# Editing an antibody Fv against a plant pectinesterase domain

A loop tryptophan, contacted by both chains of the starting antibody Fv, marked the binding site on the target, a pectinesterase catalytic domain-containing protein from flowering plants (Mesangiospermae). All structures and binding outcomes described here were computed, not measured.

Target sequence: MSTADQSVFHRCRFDGFQDTLYAHSNRQLYRECDIIGTVDFMFGNSAVVFQNCNILPRQPMANQQNTITAQGKVDPNQNTGISIQNCTISPYGNLSSSLKTYLGRPWKNYSTTVFMHSQIGSLVHPTGWLPWTGNTAPSTIFYSEYKNVGPGSSMKDRVKWKGLRNISDKEAKKFTVKEFINGGKWISDAGVSYKSGL

Starting design: VH: EVQLVESGGGLVQPGGSLRLSCAASGFTYIKAETHWVRQAPGKGLEWVAGIELFDGSTYYADSVKGRFTISADTSKNTAYLQMNSLRAEDTAVYYCARQVDLPQEIREYWGQGTLVTVSS VL: DIQMTQSPSSLSASVGDRVTITCRASQDIDISLAWYQQKPGKAPKLLISWASSLQSGVPSRFSGSGSGTDFTLTISSLQPEDFATYYCQQDFRGKRTFGQGTKVEIK

Predicted complex (target, then binder):
Amino acid sequence: MSTADQSVFHRCRFDGFQDTLYAHSNRQLYRECDIIGTVDFMFGNSAVVFQNCNILPRQPMANQQNTITAQGKVDPNQNTGISIQNCTISPYGNLSSSLKTYLGRPWKNYSTTVFMHSQIGSLVHPTGWLPWTGNTAPSTIFYSEYKNVGPGSSMKDRVKWKGLRNISDKEAKKFTVKEFINGGKWISDAGVSYKSGL
Amino acid sequence: EVQLVESGGGLVQPGGSLRLSCAASGFTYIKAETHWVRQAPGKGLEWVAGIELFDGSTYYADSVKGRFTISADTSKNTAYLQMNSLRAEDTAVYYCARQVDLPQEIREYWGQGTLVTVSS
Amino acid sequence: DIQMTQSPSSLSASVGDRVTITCRASQDIDISLAWYQQKPGKAPKLLISWASSLQSGVPSRFSGSGSGTDFTLTISSLQPEDFATYYCQQDFRGKRTFGQGTKVEIK
């Protein structure tokens, strides 16, 4: 669990199963980290950027499906969300052929998650996202996949949710280290190399 | 299996205070909420207060805001409702409910209720 | 606070009837609506979450629909055990509000 404001994690390994990484609150950057898990393994309601990380879903327990993110924004006036920039999503070990892996699911009504400039492996199910319950999601969520690559990046068969949005370059910039977590004002103190924009 | 047991109800004079407890047994799960819901005799359900276990955020009905305080002690798996400046209209059975946001499923568990009577 | 208004306040119906209860929110709550059943002397039971998602163990004769401000609970073929009071409840933005309830009586 990470609760400190303005935290930087560089070249760390977070190795777990369900709920591996809880980004509790405040502004955070994860750079060049390995994040391994199964169900909701990147979750919370901070303003957080994962940059140049390896995101590694592993084989879960029987009858489970993998969900990478579970973002918890409840209040539209909070500037919180999960931004995944220039990351690689690929298997940790061998995954059974029947296992379904999803980019995320909406834990709260304003759940906000963006994958941008990331390499998405074939493990990601073509529908991409999983409802929390039932067969749909609140229209108030903000999900987006912006200029991703790899065999799992096709938008052809994605869910048809109102909250899964095509975004412009201008909109994508709002989820960068510079704009989303105001990183230029505090990250340099950590001595970590990072990309401030797109 | 999650089980919820309320305690702390009773008779209290107007202006007095009571503290209700909601002890949960079984699985602890951070993606959960605890809520207090009351029901006056012969009346409908009224939500009173809620707490998000993952970050401690609290919410109150307008009818109790400023008088009641919800809190939780995760080490004891127990939630509390501190009720101050009680009024006759606060007389009700008080239920605690826990919503658990499981993968692909929302579950909600309810206690049996505890009676609060505010009377001279 | 967001007000929830149910209609009707009560109804009588026969076993096998289709029963419809409506709920209106005072503002747009998207799909953030739940339906509860309560029998006398018992705690409420969650039937439906997110407007239409049926809870595990709830019979398929129950269904929910709607979004925005107008919501409907339907019992497709009323059974004797469905005699109860039904509540809608919004949970938009963390606060909850119940409707006033609808009492369903068997003729």

The prefixes H: and L: mark the binder's heavy and light chains, while unprefixed residues, such as that tryptophan, Trp132, belong to the target. Numbering is sequential along each chain and follows no antibody scheme.

## H:Tyr29Ile and L:Ser32Asn

H:Tyr29 in CDR-H1 hydrogen-bonded to Gln18, and L:Ser32 in CDR-L1 to Asn109. Here H:Tyr29Ile with L:Ser32Asn sharply lowered predicted binding relative to the start. The mutant could not be placed reliably on the target, so the cause remained unclear, and both edits were dropped.

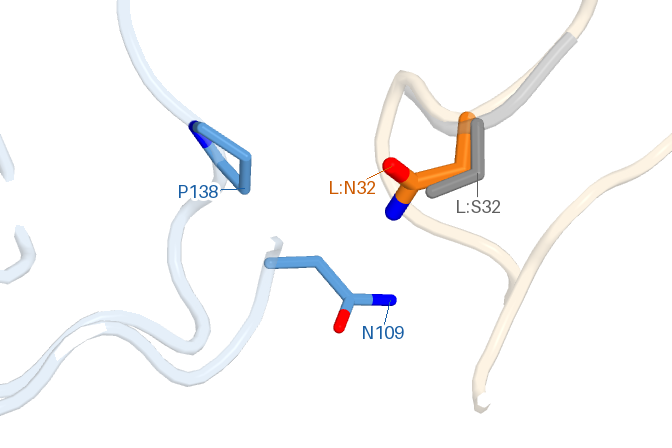
L:Ser32Asn near Asn109 and Pro138, with the old side chain gray, the new one orange and target residues blue. In every panel, a dashed line is a polar contact in that particular model; some don't hold up in repeat predictions, and the text doesn't count them.

## H:Asp101Glu and H:Gln104Gly

In CDR-H3, H:Asp101 formed a salt bridge with Lys108, hydrogen-bonded to Trp107 and lay against Trp107 and Trp132. H:Gln104 touched Leu130 and hydrogen-bonded to Gln65 and the Trp132 backbone. Upon H:Asp101Glu and H:Gln104Gly, the complex was predicted to form far less readily. No dependable structure emerged to explain this, and the pair was discarded.

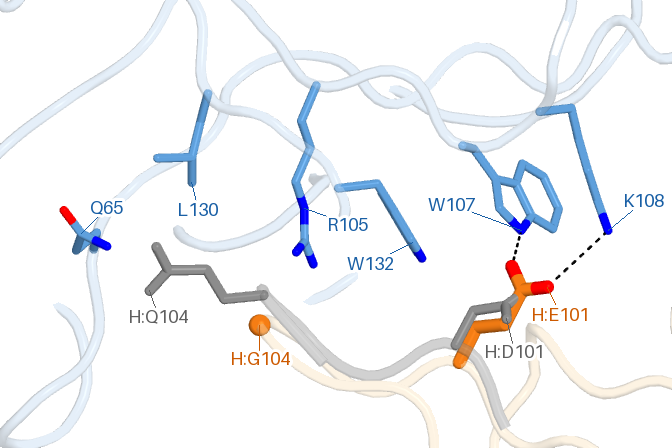
H:Asp101Glu and H:Gln104Gly with Gln65, Trp107, Lys108, Leu130 and Trp132.

## L:Arg93Leu

L:Arg93 in CDR-L3 rested on Pro76 and hydrogen-bonded to Tyr110. When introduced into this binder, L:Arg93Leu improved predicted binding, and it was kept. Leucine retained the Pro76 contact without the hydrogen bond, suggesting that nonpolar contact with the proline ring sufficed.

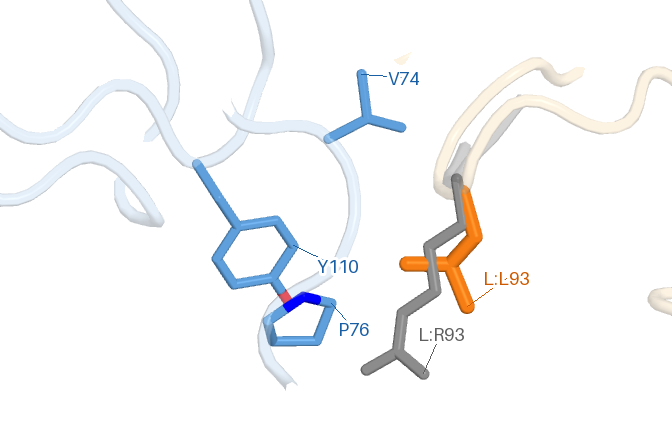
L:Arg93Leu with Val74, Pro76 and Tyr110.

## L:Asp91Ser and L:Phe92Ile

Also in CDR-L3, L:Asp91 grazed Asn109, while L:Phe92 bonded to it through the backbone and leaned on Tyr110 and Thr140. Carrying L:Asp91Ser and L:Phe92Ile, the binder was predicted to bind better than the best design so far, and both edits were retained.

Both new residues made backbone hydrogen bonds to Asn109. L:Ile92 sat against Asn109 and Tyr110, and L:Leu93 also reached Tyr110. The smaller side chains may have let the loop settle closer, although neither edit was tested alone.

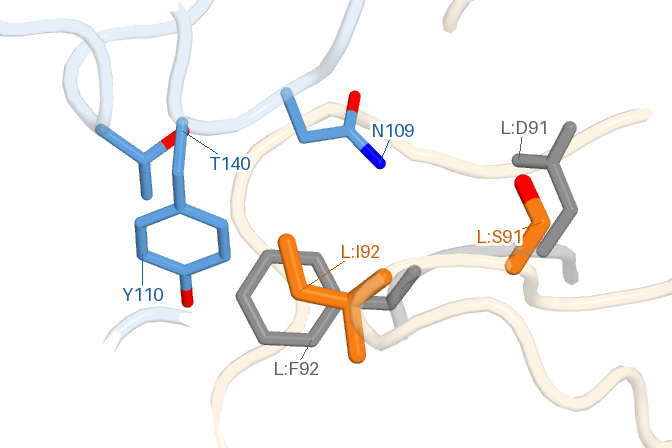
L:Asp91Ser and L:Phe92Ile with Asn109, Tyr110 and Thr140.

## H:Gln104Gly and L:Ile92Phe

H:Gln104 contacted Leu130 and the Trp132 backbone, and L:Ile92 engaged Asn109 and Tyr110. Assessed with H:Gln104Gly and L:Ile92Phe, the binder performed like the best design so far in the predictions and did not replace it.

Glycine only skimmed Leu130 through Trp132, while phenylalanine kept the packing but not the hydrogen bond. A new backbone bond from H:Asp101 to Arg105 may have helped offset these losses.

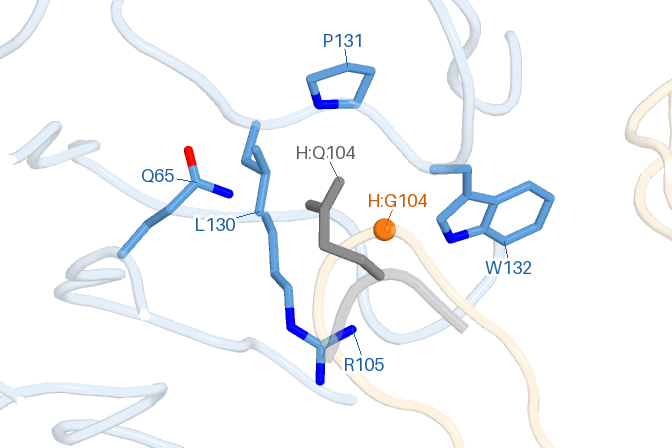
H:Gln104Gly with Gln65, Arg105, Leu130, Pro131 and Trp132.

## H:Gln99Arg

H:Gln99 in CDR-H3 had no persistent contact with the target. Assessed alone, H:Gln99Arg gave a binder predicted to match the best design so far, and it was not adopted. Arginine also made no lasting contact, which probably explained the tolerance.

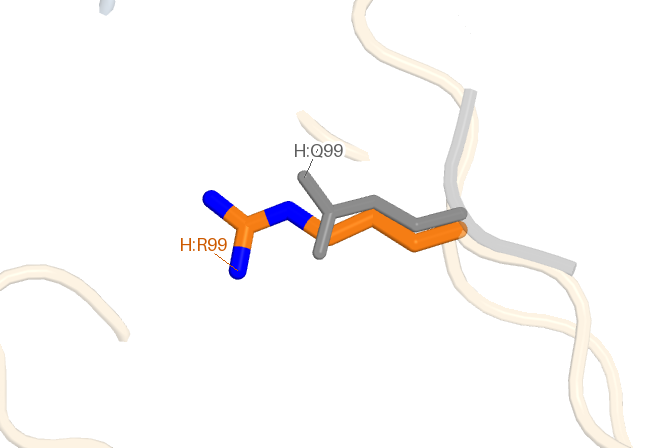
H:Gln99Arg, with no target residue close enough to draw.

## H:Asp55Arg

H:Asp55 in CDR-H2 lay against His24. Here H:Asp55Arg greatly lowered predicted binding and was rejected. Arginine made a backbone hydrogen bond to His24 and reached Asn45, but neighbouring H:Phe54 lost its hold on Tyr22 and Asn45. The long, positive side chain may have displaced that aromatic residue.

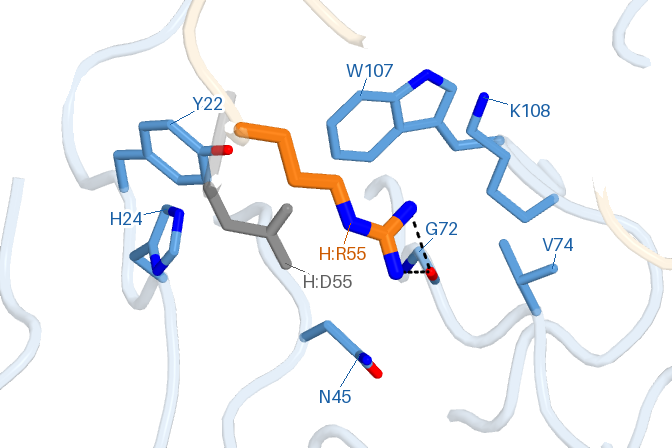
H:Asp55Arg with Tyr22, His24, Asn45, Trp107 and Lys108.

## L:Ile31Asn and L:Gly94Ile

L:Ile31 in CDR-L1 rested on Pro138, and L:Gly94 in CDR-L3 brushed Val74. Upon L:Ile31Asn and L:Gly94Ile, the complex was expected to form much less readily, so neither was kept. Neither new residue held a target contact, and L:Asp30 also left Pro138. Losing nonpolar cover on that proline plausibly contributed, but the edits were not separated.

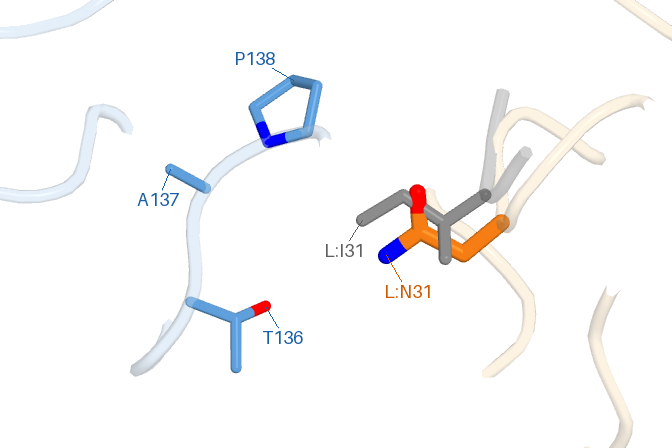
L:Ile31Asn with Thr136, Ala137 and Pro138.

## H:Ile30Phe and L:Ile92Leu

H:Ile30 in CDR-H1 nestled against Tyr22 and Phe43, and L:Ile92 against Asn109 and Tyr110. The takeaway for H:Ile30Phe with L:Ile92Leu was that predicted binding deteriorated, and the mutant was set aside. H:Phe30 missed Phe43, and L:Leu92 kept its backbone bond to Asn109 but no longer packed there. Both positions stayed hydrophobic, so shape was the likelier problem.

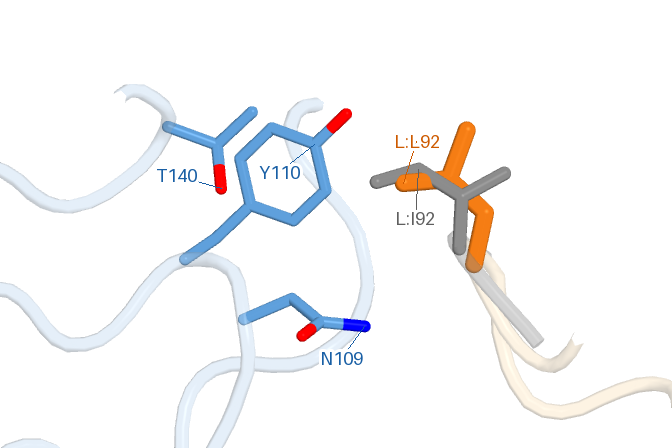
L:Ile92Leu with Asn109, Tyr110 and Thr140.

## L:Gly94Trp

L:Gly94 made only glancing contact with Val74. When introduced, L:Gly94Trp improved computed binding and was carried forward. The indole packed against Val74, probably covering nonpolar surface that glycine had left exposed.

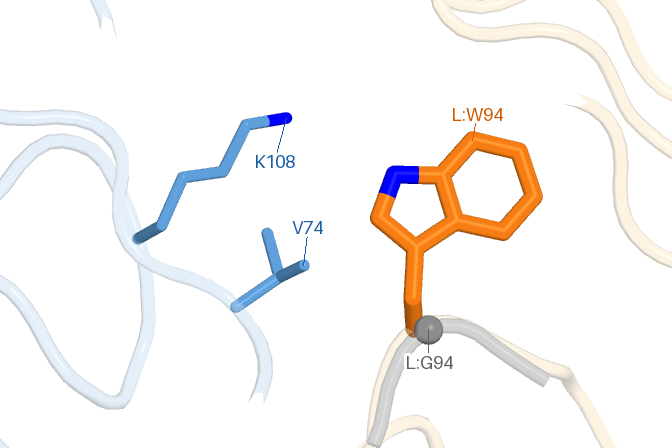
L:Gly94Trp with Val74 and Lys108.

## L:Leu93Arg

L:Leu93 lay on Pro76 and Tyr110. Carrying the reversion L:Leu93Arg, the binder was predicted to bind like the best design so far, and leucine stayed. Arginine packed against the same residues, so leucine's earlier advantage apparently depended on the surrounding loop, which had since changed.

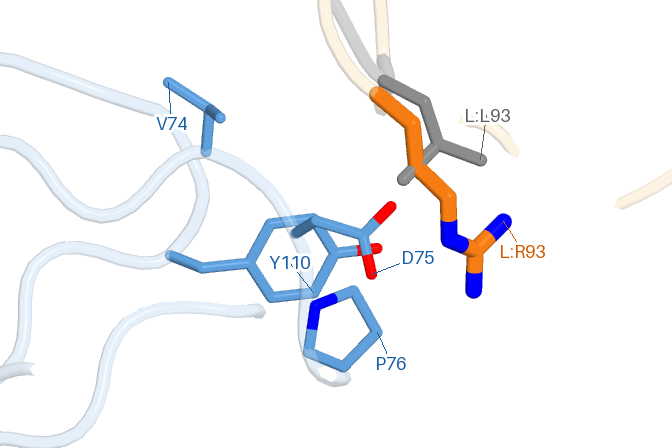
L:Leu93Arg with Val74, Asp75, Pro76 and Tyr110.

## H:Gln99Arg and L:Ser49Gly

H:Gln99 lacked a stable target contact, and the framework residue L:Ser49 just reached Thr133. Assessed with H:Gln99Arg and L:Ser49Gly, the binder fell far below the best design so far in predicted binding and was discarded.

Neither new residue engaged the target, and CDR-H1 lost contacts with Gln18, Asp40 and Phe43. Because H:Gln99Arg alone had been neutral in an earlier design, suspicion fell on the combination or on the glycine, which may have loosened the support beneath the loops.

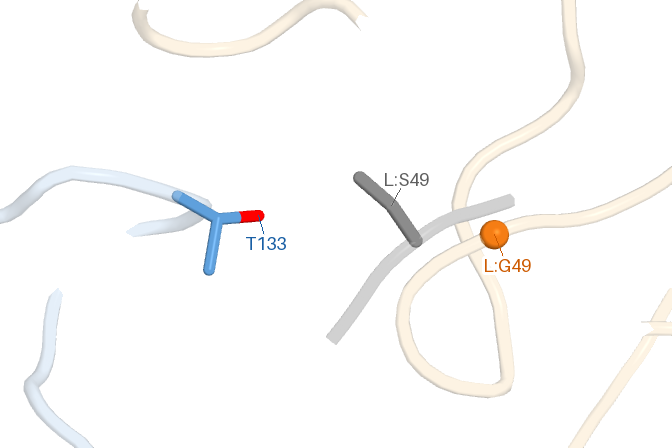
L:Ser49Gly with Thr133.

## H:Ile30Ser and L:Trp94Gly

H:Ile30 contacted Tyr22 and Phe43, and L:Trp94 covered Val74. Here H:Ile30Ser with L:Trp94Gly lowered modelled binding steeply, and both were rejected. Serine exchanged the aromatic contacts for a hydrogen bond to Asp19, glycine scarcely reached Val74, and H:Tyr29 lost its bond to Gln18. The reversion undid an earlier gain, and lost packing at H:30 probably added to the cost.

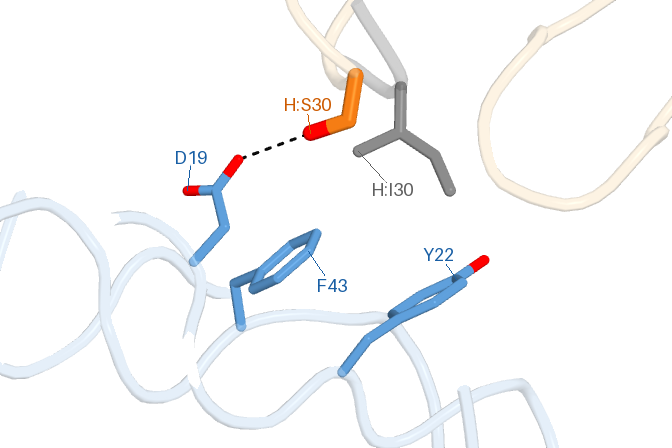
H:Ile30Ser with Asp19, Tyr22 and Phe43.

## H:Leu102Gly and H:Pro103His

In CDR-H3, H:Leu102 made a backbone hydrogen bond to Trp132, and H:Pro103 sat against Val39 and Arg105. Upon H:Leu102Gly and H:Pro103His, the complex was predicted to form about as readily, and the edits were not retained. Both positions disengaged, while H:Asp101 left Trp107 and gained a salt bridge with Arg105 that may have compensated.

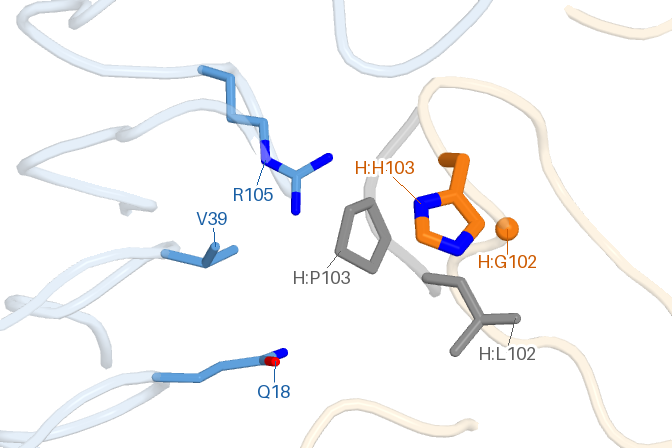
H:Leu102Gly and H:Pro103His with Gln18, Val39 and Arg105.

## H:Gln99Arg and H:Asp101Glu

H:Gln99 still had no regular target partner, whereas H:Asp101 engaged Trp107, Lys108 and Trp132. The takeaway for H:Gln99Arg with H:Asp101Glu was that predicted binding improved, and both were kept.

Arginine remained unengaged, and glutamate traded the aspartate's contacts for a backbone hydrogen bond to Arg105. H:Tyr29 gained a bond to Asp19, and L:Ile31 met Trp132 as H:Lys31 and H:Leu102 left it. These mixed changes did not clearly explain the gain. Each edit had also appeared in a much poorer mutant, so their value seemed to depend on context.

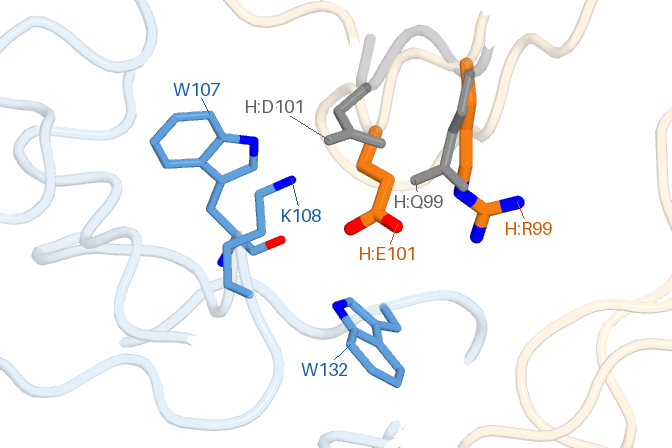
H:Gln99Arg and H:Asp101Glu with Trp107, Lys108 and Trp132.

## H:Glu33Tyr

H:Glu33 in CDR-H1 formed a salt bridge with Lys108. When introduced, H:Glu33Tyr severely impaired predicted binding and was dropped. Tyrosine found no lasting partner, and H:Phe54 slipped from Gly44 and Asn45. The likely cause was the loss of a countercharge for Lys108, perhaps compounded by the ring's bulk.

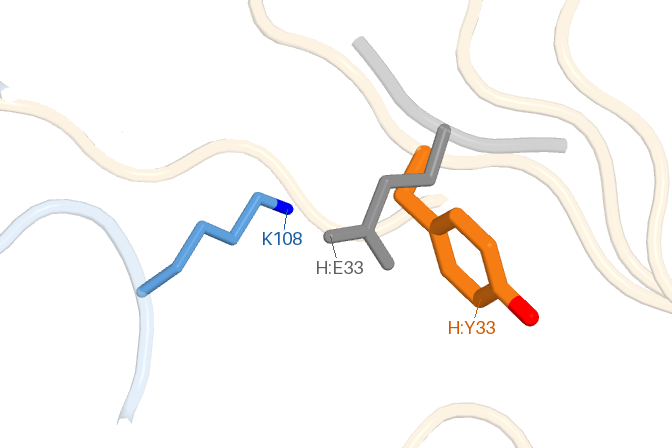
H:Glu33Tyr with Lys108.

## H:Pro103Ile and L:Ile31Val

H:Pro103 rested on Val39 and Arg105, and L:Ile31 on Trp132. Carrying H:Pro103Ile and L:Ile31Val, the binder was predicted to bind worse than the best design so far and was not kept.

Those contacts survived and H:Ile103 added Leu130, but the hydrogen bonds from H:Tyr29 to Asp19 and from H:Gln104 to Gln65 disappeared. The extra packing may have come at the expense of polar contacts, though neither edit could be singled out.

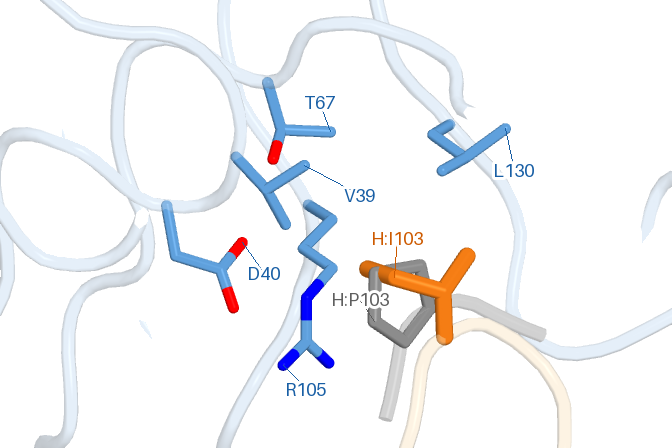
H:Pro103Ile with Val39, Asp40, Thr67, Arg105 and Leu130.

## The final design and what the predictions favored

The best design overall combined H:Gln99Arg, H:Asp101Glu, L:Asp91Ser, L:Phe92Ile, L:Arg93Leu and L:Gly94Trp. It was predicted to bind far better than the start, with a confidently modelled interface.

Final design: VH: EVQLVESGGGLVQPGGSLRLSCAASGFTYIKAETHWVRQAPGKGLEWVAGIELFDGSTYYADSVKGRFTISADTSKNTAYLQMNSLRAEDTAVYYCARRVELPQEIREYWGQGTLVTVSS VL: DIQMTQSPSSLSASVGDRVTITCRASQDIDISLAWYQQKPGKAPKLLISWASSLQSGVPSRFSGSGSGTDFTLTISSLQPEDFATYYCQQSILWKRTFGQGTKVEIK

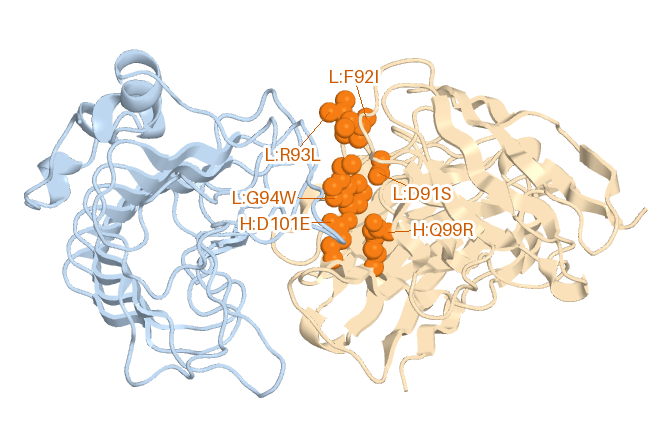
The final complex, with the target pale blue, the binder pale orange and side chains that differ from the start as orange spheres.

On the heavy chain, the predictions favored complementary charges: acids at H:33 and H:52 for Lys108, and lysine at H:31 for Asp19 and Asp40. Beside them, aromatic H:Phe54 lay on Tyr22 and Trp107, and H:Tyr29 hydrogen-bonded to Gln18 and Asp19. H:31, H:52 and H:54 were never varied, so their roles rested on modelled contacts alone. CDR-H3 tolerated some rearrangement and fared best with H:Arg99 and H:Glu101 together.

On the light chain, the predictions favored serine at L:91 paired with isoleucine at L:92, both backbone-bonded to Asn109. They also favored a side chain at L:93 able to pack on Pro76 and Tyr110, tryptophan at L:94 over Val74, and nonpolar residues at L:31 and L:50 against Trp132.

The clearest changes to avoid were tyrosine at H:33 and arginine at H:55. On the weaker evidence of paired edits, the predictions also disfavored replacing the isoleucines at H:30 and L:31, placing glycine at framework position L:49, and altering the hydrogen-bonding residues H:Tyr29 and L:Ser32.